Designing a minibinder against a Roseivirga DUF559 domain

The target was a DUF559 domain-containing protein from Roseivirga, possibly just one domain of the full protein, and the binder was a helical miniprotein of 81 residues. All structures and binding outcomes here came from computational prediction, with nothing measured in an assay.

Target sequence: MTERKMFYGASPTLFEQAKRLRENMTYHEKLLWEKIKSNQIHGLRFKAQHPIAIYIVDFYCHKLKLVIEVDGKNHMEKDQAEYDADRSHELHDFGISVIRFSNQEIEQNIEKVITEISNLCLNLLRHISSE

Starting binder: ERREVRLILRFLDRAERLAEAYASDRESRRLARRFARFRRRIRRGGSPALRRRAAFAALQIAWIFGDDSGDEDALFRILFQ

Co-folded model of the target and the binder:
């Protein structure tokens, strides 16, 4: 039960893939990670390259059930667009919020990206506190 | 092996501490019971399959609650040997 709620059935093989991705994060993923790691955003713990079900998400905060994705520019492929839509729907069904930023946004306006993340995190924290 | 058993027990103990620090009280209680069961069975000479299950459980908790340390390499070797 508990493992299903944290990783939604993710297999050990998926964790091995996630480890490799963590060791080989893209330039833009590293830029964002440097700003959110080490509990920098309202004391919240984020994890890079987190396994969920059959997917690996770029950054995940379990307390908020929040995924942050760094989107490449390869969404023009039809099969990729269907895969991304299925992924987003499944994450939403798990109660996971997803926010996405392009490589361009991260490289050219990281301060705005961090402000958006910070505001979203604060709003989500308020909802947890009102429960 | 005995070295492998010591590593698994160390990681189970760390995983329990991480769960206590960061998981909800209900999640923490469930995880504590699960880790205690793993520790007991592993100390009695648990099978390779049991050791892999225990290593994976410890890895999952370290992955979500840990500080991104590199300690997990030994757990991956146990899982994929």
């Amino acid at each position: 039960m508990t493992e299903r709620k944290m990783f939604y059935g993710a297999s050990p093989t998926l964790f091995e893939q996630a480890k490799r991705l963590r060791e080989n994060m893209t330039y833009h993923e590293k830029l964002l990670w440097e700003k959110i790691k080490s509990n920098q955003i309202h004391g919240l713990r984020f994890k890079a390259q987190h396994p969920i079900a059959i997917y690996i998400v770029d950054f995940y905060c379990h307390k908020l059930k929040l995924v942050i994705e760094v989107d490449g520019k390869n969404h023009m492929e039809k099969d990729q667009a269907e895969y991304d839509a299925d992924r987003s729907h499944e994450l939403h069904d798990f109660g996971i919020s997803v926010i996405r930023f392009s490589n361009q946004e991260i490289e050219q306006n990281i301060e705005k990206v961090i402000t958006e993340i910070s505001n979203l995190c604060l709003n989500l924290l308020r909802h947890i506190s009102s429960e | 092996e005995r070295r492998e058993v010591r590593l698994i027990l160390r990681f189970l103990d760390r995983a329990e501490r991480l769960a206590e620090a960061y998981a909800s009280d209900r999640e923490s209680r469930r995880l504590a019971r699960r880790f205690a069961r793993f520790r007991r069975r592993i100390r009695r000479g648990g099978s390779p399959a049991l050791r892999r299950r225990a290593a994976f459980a410890a890895l999952q908790i370290a992955w979500i609650f840990g500080d991104d340390s590199g300690d997990e390499d030994a757990l991956f070797r146990i899982l994929f040997q």

The site combined the target's N-terminal helices with nearby strands and loops. Target residues M6, F7, P12, F15, H50 and P51 offered a largely nonpolar surface, bordered by charged groups including E3, K19, R22, R45 and K47. The binder's third helix lay across it, with the second and fourth helices and a loop alongside. Each mutant was made from the best design so far, called the reference, and compared with it.

1. The opening mutant was Q60L, in the binder's third helix, where the glutamine rested against target E3, F7 and F15. The predicted call was a large reduction in binding, so the starting design remained the reference. The mutant could not be placed reliably on the target. Leucine looks reasonable beside aromatic rings, but it branches earlier than glutamine and has no polar tip, which may have suited the neighboring E3 poorly.

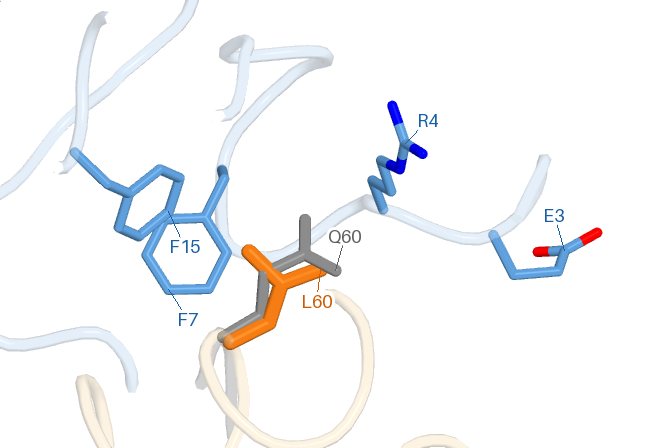
Q60L beside target E3, F7 and F15, with the old side chain in gray, the new one in orange and target residues in blue. Each close-up shows one of several predicted models, with close polar atoms joined by dashes; the discussion ignores those that don't recur across predictions.

2. This mutant paired R30N with F76H. Binder R30, in the second helix, sat near the similarly charged target K5, while F76, in the fourth, lay against target F15, E16 and K19. Predicted affinity was severely compromised, and neither edit was kept. No dependable binding arrangement emerged. A smaller, more polar histidine might cover F15 and the carbon chains of E16 and K19 less well, but the two edits could not be separated.

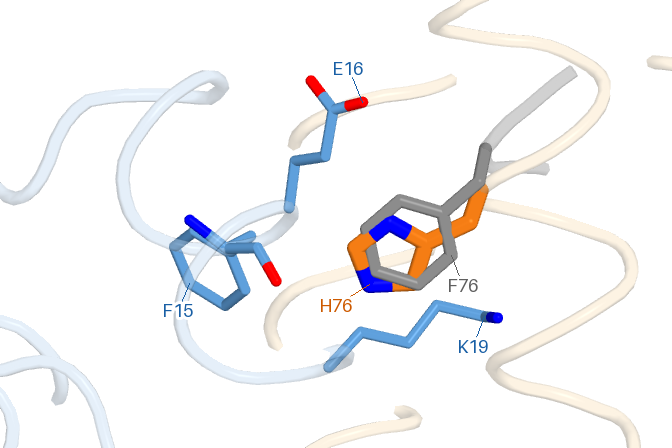
F76H with target F15, E16 and K19.

3. Next came W63F with D73N. Binder W63, in the third helix, nestled among target F7, F15, A18, K19, R22 and P51, and D73, in the fourth, formed a salt bridge with K19. The pair seemed to hurt predicted binding and was dropped. The model was unsure where this mutant would sit. Phenylalanine fills less space than tryptophan and asparagine lacks aspartate's charge, so either or both could have been responsible.

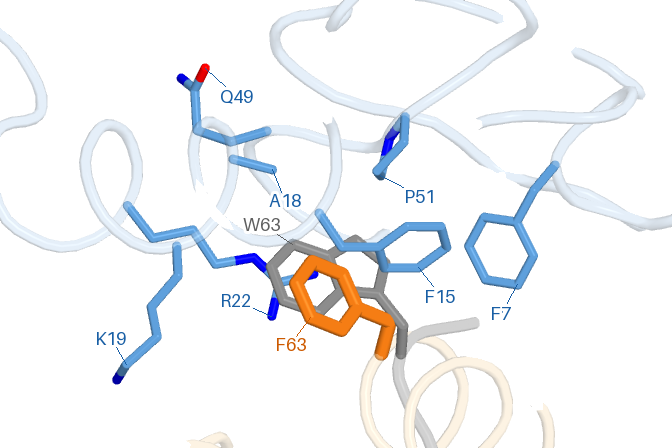
W63F among target F7, F15, A18, K19, R22, Q49 and P51.

4. Consider F76Y, which added a hydroxyl to the binder ring lying against target F15, E16 and K19. It worsened predicted binding, leaving the reference unchanged. Again there was no trustworthy complex to inspect. Together with the histidine mutant, this suggested a preference for a wholly nonpolar ring, although only tyrosine was tested alone.

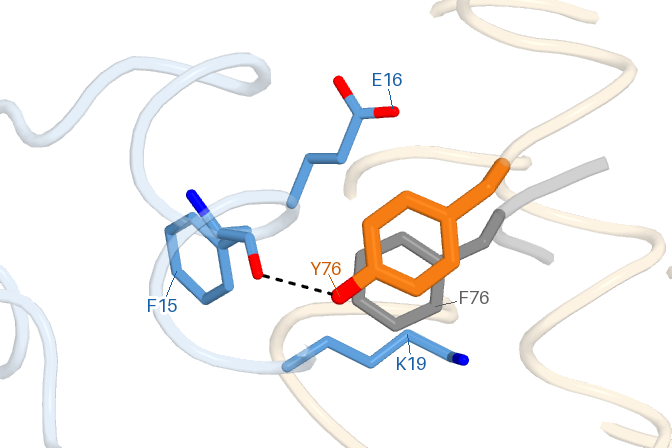
F76Y with target F15, E16 and K19.

5. S69P changed a serine at the start of the binder's fourth helix that had no consistent contact with the target. The predicted call was greatly enhanced binding, and this mutant became the reference. Proline made no lasting contact either, but binder E72 gained a salt bridge with target R22. Proline restricts the backbone and is often comfortable in a helix's first turn, so it may have steadied this stretch and positioned E72.

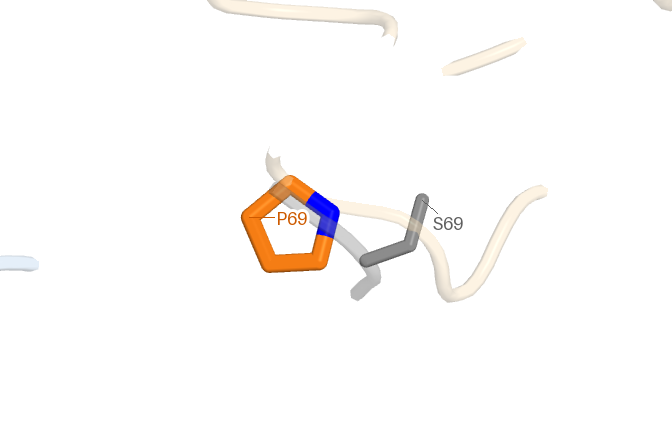
S69P, with no target residue near enough to be drawn.

6. Q60A shortened the binder glutamine that spanned target E3, F7 and F15. Predicted affinity fell sharply, so Q60 stayed. Alanine reached only F7, and a new contact between binder E27 and target M6 did not compensate. Since leucine had also fared badly, the position probably needed glutamine's particular combination of reach, shape and polarity.

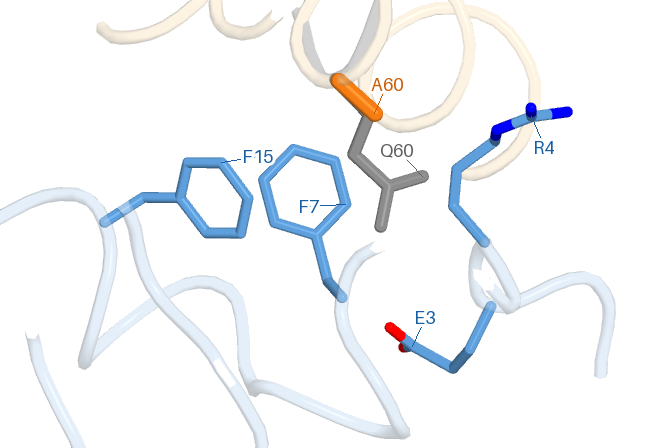
Q60A beside target E3, F7 and F15.

7. E27D trimmed a glutamate in the binder's second helix that leaned on target T2 and hydrogen-bonded to target H62. It seemed to hurt predicted binding badly and was discarded. Aspartate gave up both interactions and only grazed target K5, while binder Q60 lost its contact with E3. The charge was unchanged, so the likely problem was a side chain one carbon too short to reach H62.

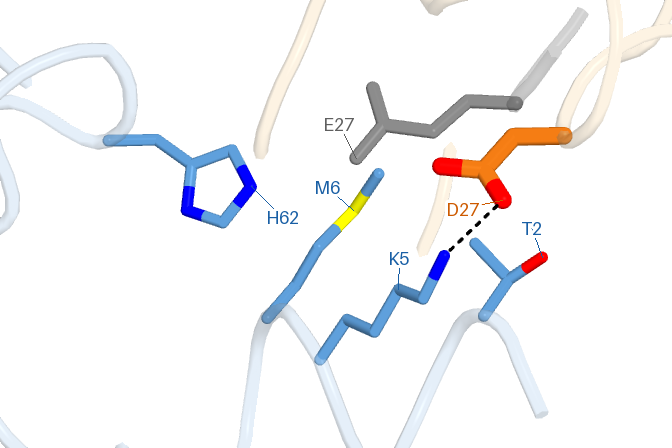
E27D near target T2, K5, M6 and H62.

8. Take A57L, which enlarged a third-helix alanine that just brushed target E3. It made predicted binding much worse, and the reference stood. Leucine found no stable partner on the target. Elsewhere, binder I61 lost target M6, I64 lost H62, and W63 lost a backbone hydrogen bond to K47. The added bulk may have nudged the whole helix out of its best position.

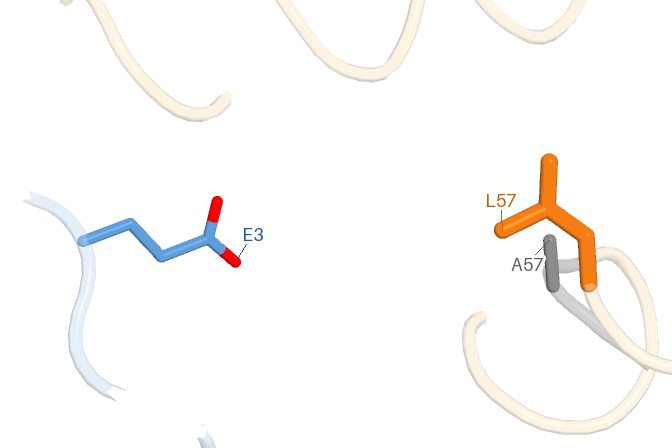
A57L beside target E3.

9. F56Y put a hydroxyl on the third-helix phenylalanine that sat against target S11, P12 and F15. The prediction was a steep reduction in binding, so F56 was retained. The mutant had no reliable placement, leaving no contacts to explain the result. As at binder position 76, the hydroxyl might have lacked room or a hydrogen-bonding partner.

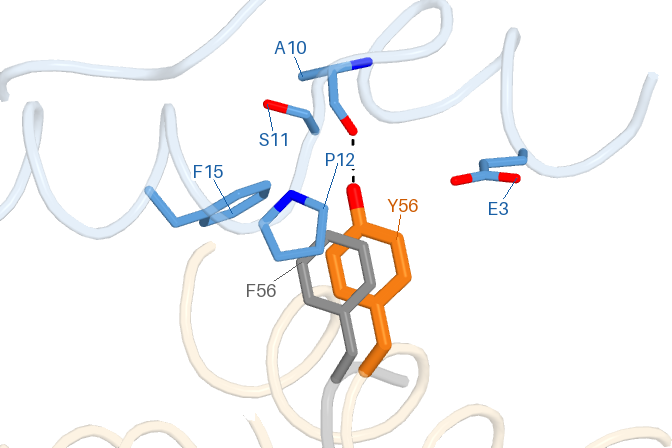
F56Y near target S11, P12 and F15.

10. R30D reversed the charge of a second-helix residue that, in the reference, only skimmed target T2. Predicted affinity improved, and the new reference carried both S69P and R30D. Aspartate likewise only skimmed T2, and binder W63 lost its backbone hydrogen bond to target K47, so the contacts did not explain the gain. Negative charge may have been more welcome near target R4 and K5, or on this arginine-rich binder helix.

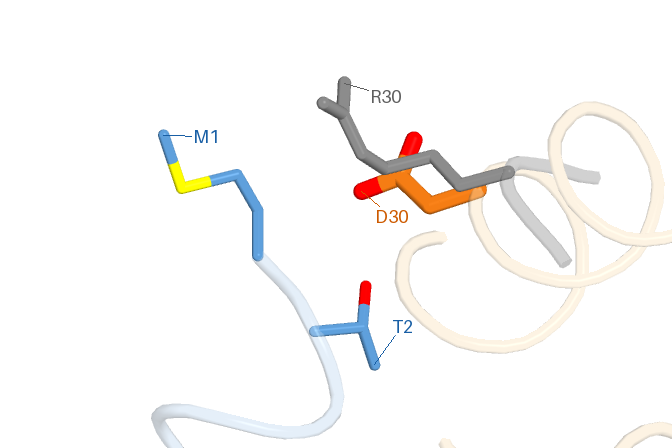
R30D near target M1 and T2.

11. This mutant combined Y22P and D30F. Binder Y22, in the first helix, rested on target R45, and D30 had only a glancing contact with T2. The combination seemed very damaging to predicted binding and was not kept. The binder shifted on the target, with P22 out of contact and F30 against M6. Binder E27 traded T2 and H62 for M6, and L31 lost T2, although F65 gained contact with target R45 and L79 with P12. Proline may have distorted the first helix, or phenylalanine may have pulled the second out of place.

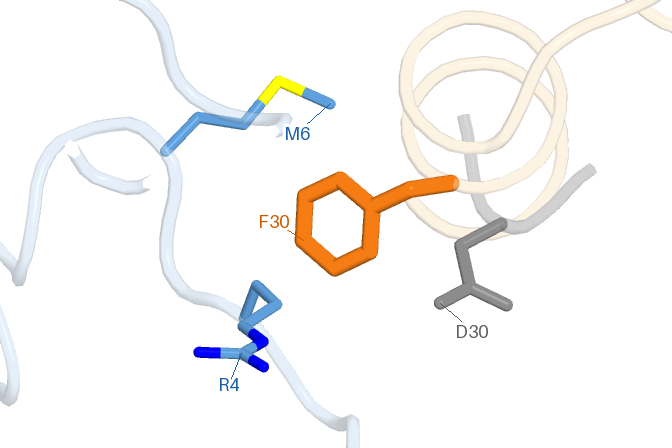
D30F with target R4 and M6, shown with the two binders superimposed.

12. Now consider D67P with F80A. Binder D67, in the loop after the third helix, formed a salt bridge with target R45, while F80, in the fourth helix, covered P12 and E16. Predicted binding became far worse, and both edits were dropped. Proline only brushed R45 and K47, and alanine had no consistent contact. The bridge from binder E72 to target R22 also went, as did the hydrogen bond from W63 to the Q49 backbone, despite new backbone hydrogen bonds to R45 and K47. Losing the charge, the ring or both could account for the decline.

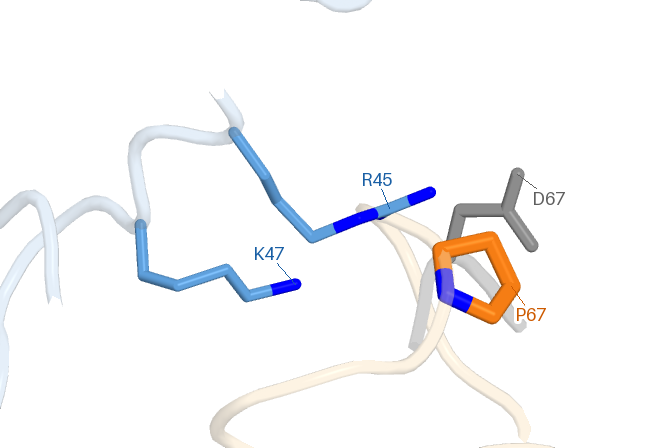
D67P beside target R45 and K47.

13. E27Q and E72K altered two binder glutamates: E27 touched target T2 and hydrogen-bonded to H62, and E72 paired with R22. The predicted call was strongly reduced binding, so the reference held. The model could not settle on a convincing complex. Lysine would be expected to repel R22, and neutral glutamine might bond more weakly to H62, but neither effect was isolated.

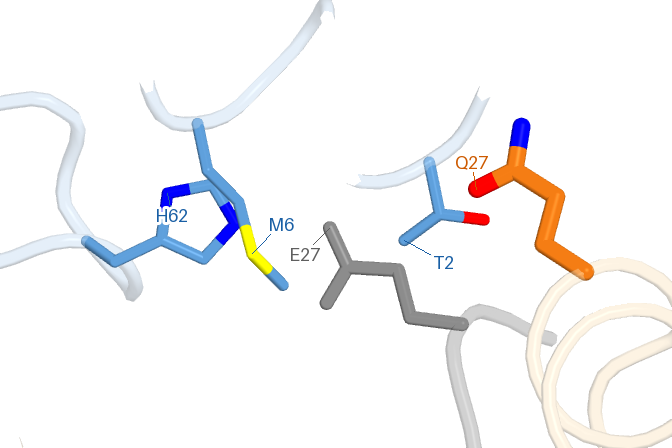
E27Q with target T2, M6 and H62, shown with the two binders superimposed.

14. A21R came together with I64V. Binder A21, in the first helix, had no regular target contact, whereas I64, in the third, sat among target M6, F7, H50, Y60 and H62. Predicted affinity improved, and both edits joined S69P and R30D in the reference. Arginine lightly touched target N39, while valine kept F7, H50 and Y60 but released M6 and H62. Binder Y22 gained a hydrogen bond to N39, and A62 and W63 gained backbone hydrogen bonds to K47. The smaller valine may have let the helix settle closer, or arginine may have helped arrange the N39 edge; neither could be credited alone.

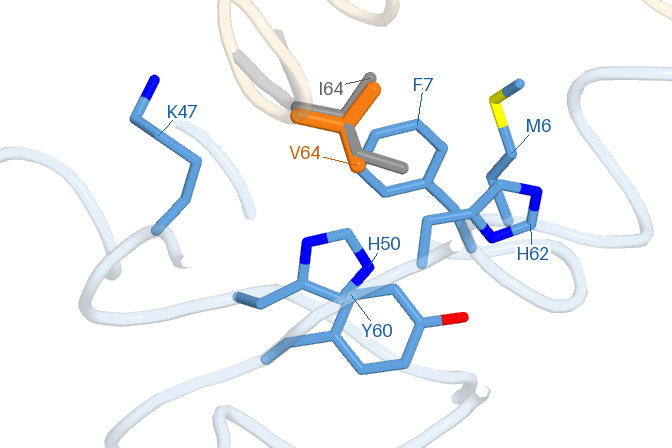
I64V among target M6, F7, K47, H50, Y60 and H62.

15. D67Q neutralized the binder loop aspartate that paired with target R45. It seemed to hurt predicted binding severely, so D67 stayed. Glutamine only grazed N39 and R45. Although binder V64 picked up target M6, the hydrogen bonds from Y22 to N39 and from A62 to K47 disappeared, along with the contact between E27 and T2. The salt bridge probably anchored this edge of the interface, which also fitted the result with proline.

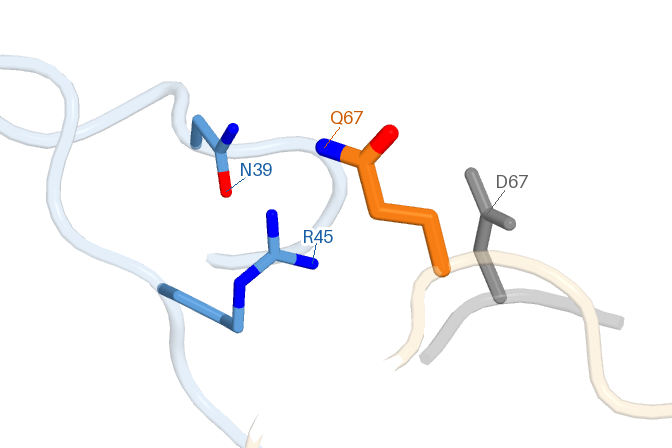
D67Q beside target N39 and R45.

16. Consider R21Y with D30N, replacing binder residues that made only light contact with target N39 and T2, respectively. Predicted binding worsened greatly, and neither edit was carried forward. Neither new side chain held on to the target. Hydrogen bonds from binder Y22 to N39, E27 to H62 and A62 to K47 were lost, while R34, V64 and L79 gained contacts with target E3, M6 and P12. The two charges may have helped orient the binder, though their separate roles remained unresolved.

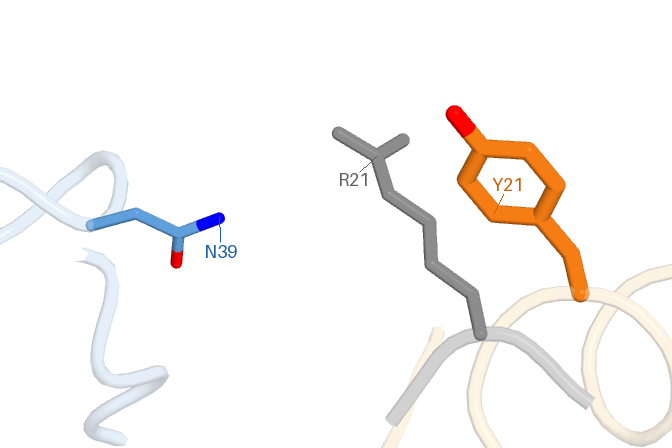
R21Y near target N39.

The best design overall was mutant 14, carrying A21R, R30D, I64V and S69P. Its predicted binding was far better than that of the starting design, and its interface was modelled with confidence.

Final binder: ERREVRLILRFLDRAERLAERYASDRESRDLARRFARFRRRIRRGGSPALRRRAAFAALQIAWVFGDDPGDEDALFRILFQ

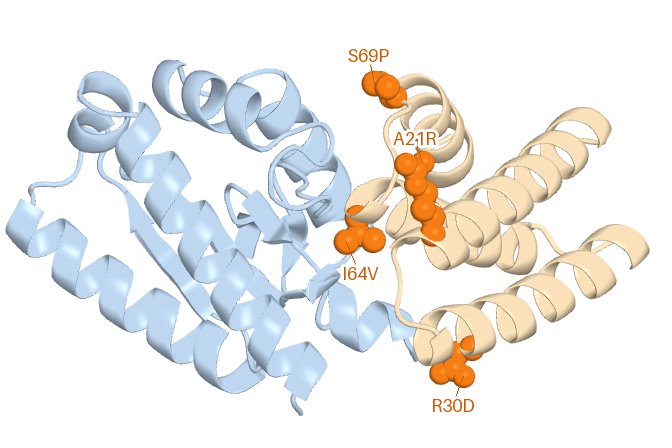
The whole final complex, with the target in pale blue, the binder in pale orange and side chains that differ from the start as orange spheres.

For this target, the predictions favored an aromatic core around target F15: binder F56 and F76 without added hydroxyls, with W63 reaching toward F7 and P51 and F80 covering P12. The evidence for W63 and F80 came only from paired edits. The third helix did best with glutamine at 60 and a small residue at 57, and it accommodated valine at 64 when accompanied by R21.

Around that core, the predictions favored acidic binder side chains: D67 for target R45, E72 for R22, D73 for K19, and a full-length E27 for H62. Support was most direct for D67 and E27. Proline at 69 and aspartate at 30 also helped, despite little or no direct contact. The edits to avoid were those that shortened E27, neutralized D67, replaced Q60 with a nonpolar residue, crowded position 57 or made the phenylalanine rings more polar.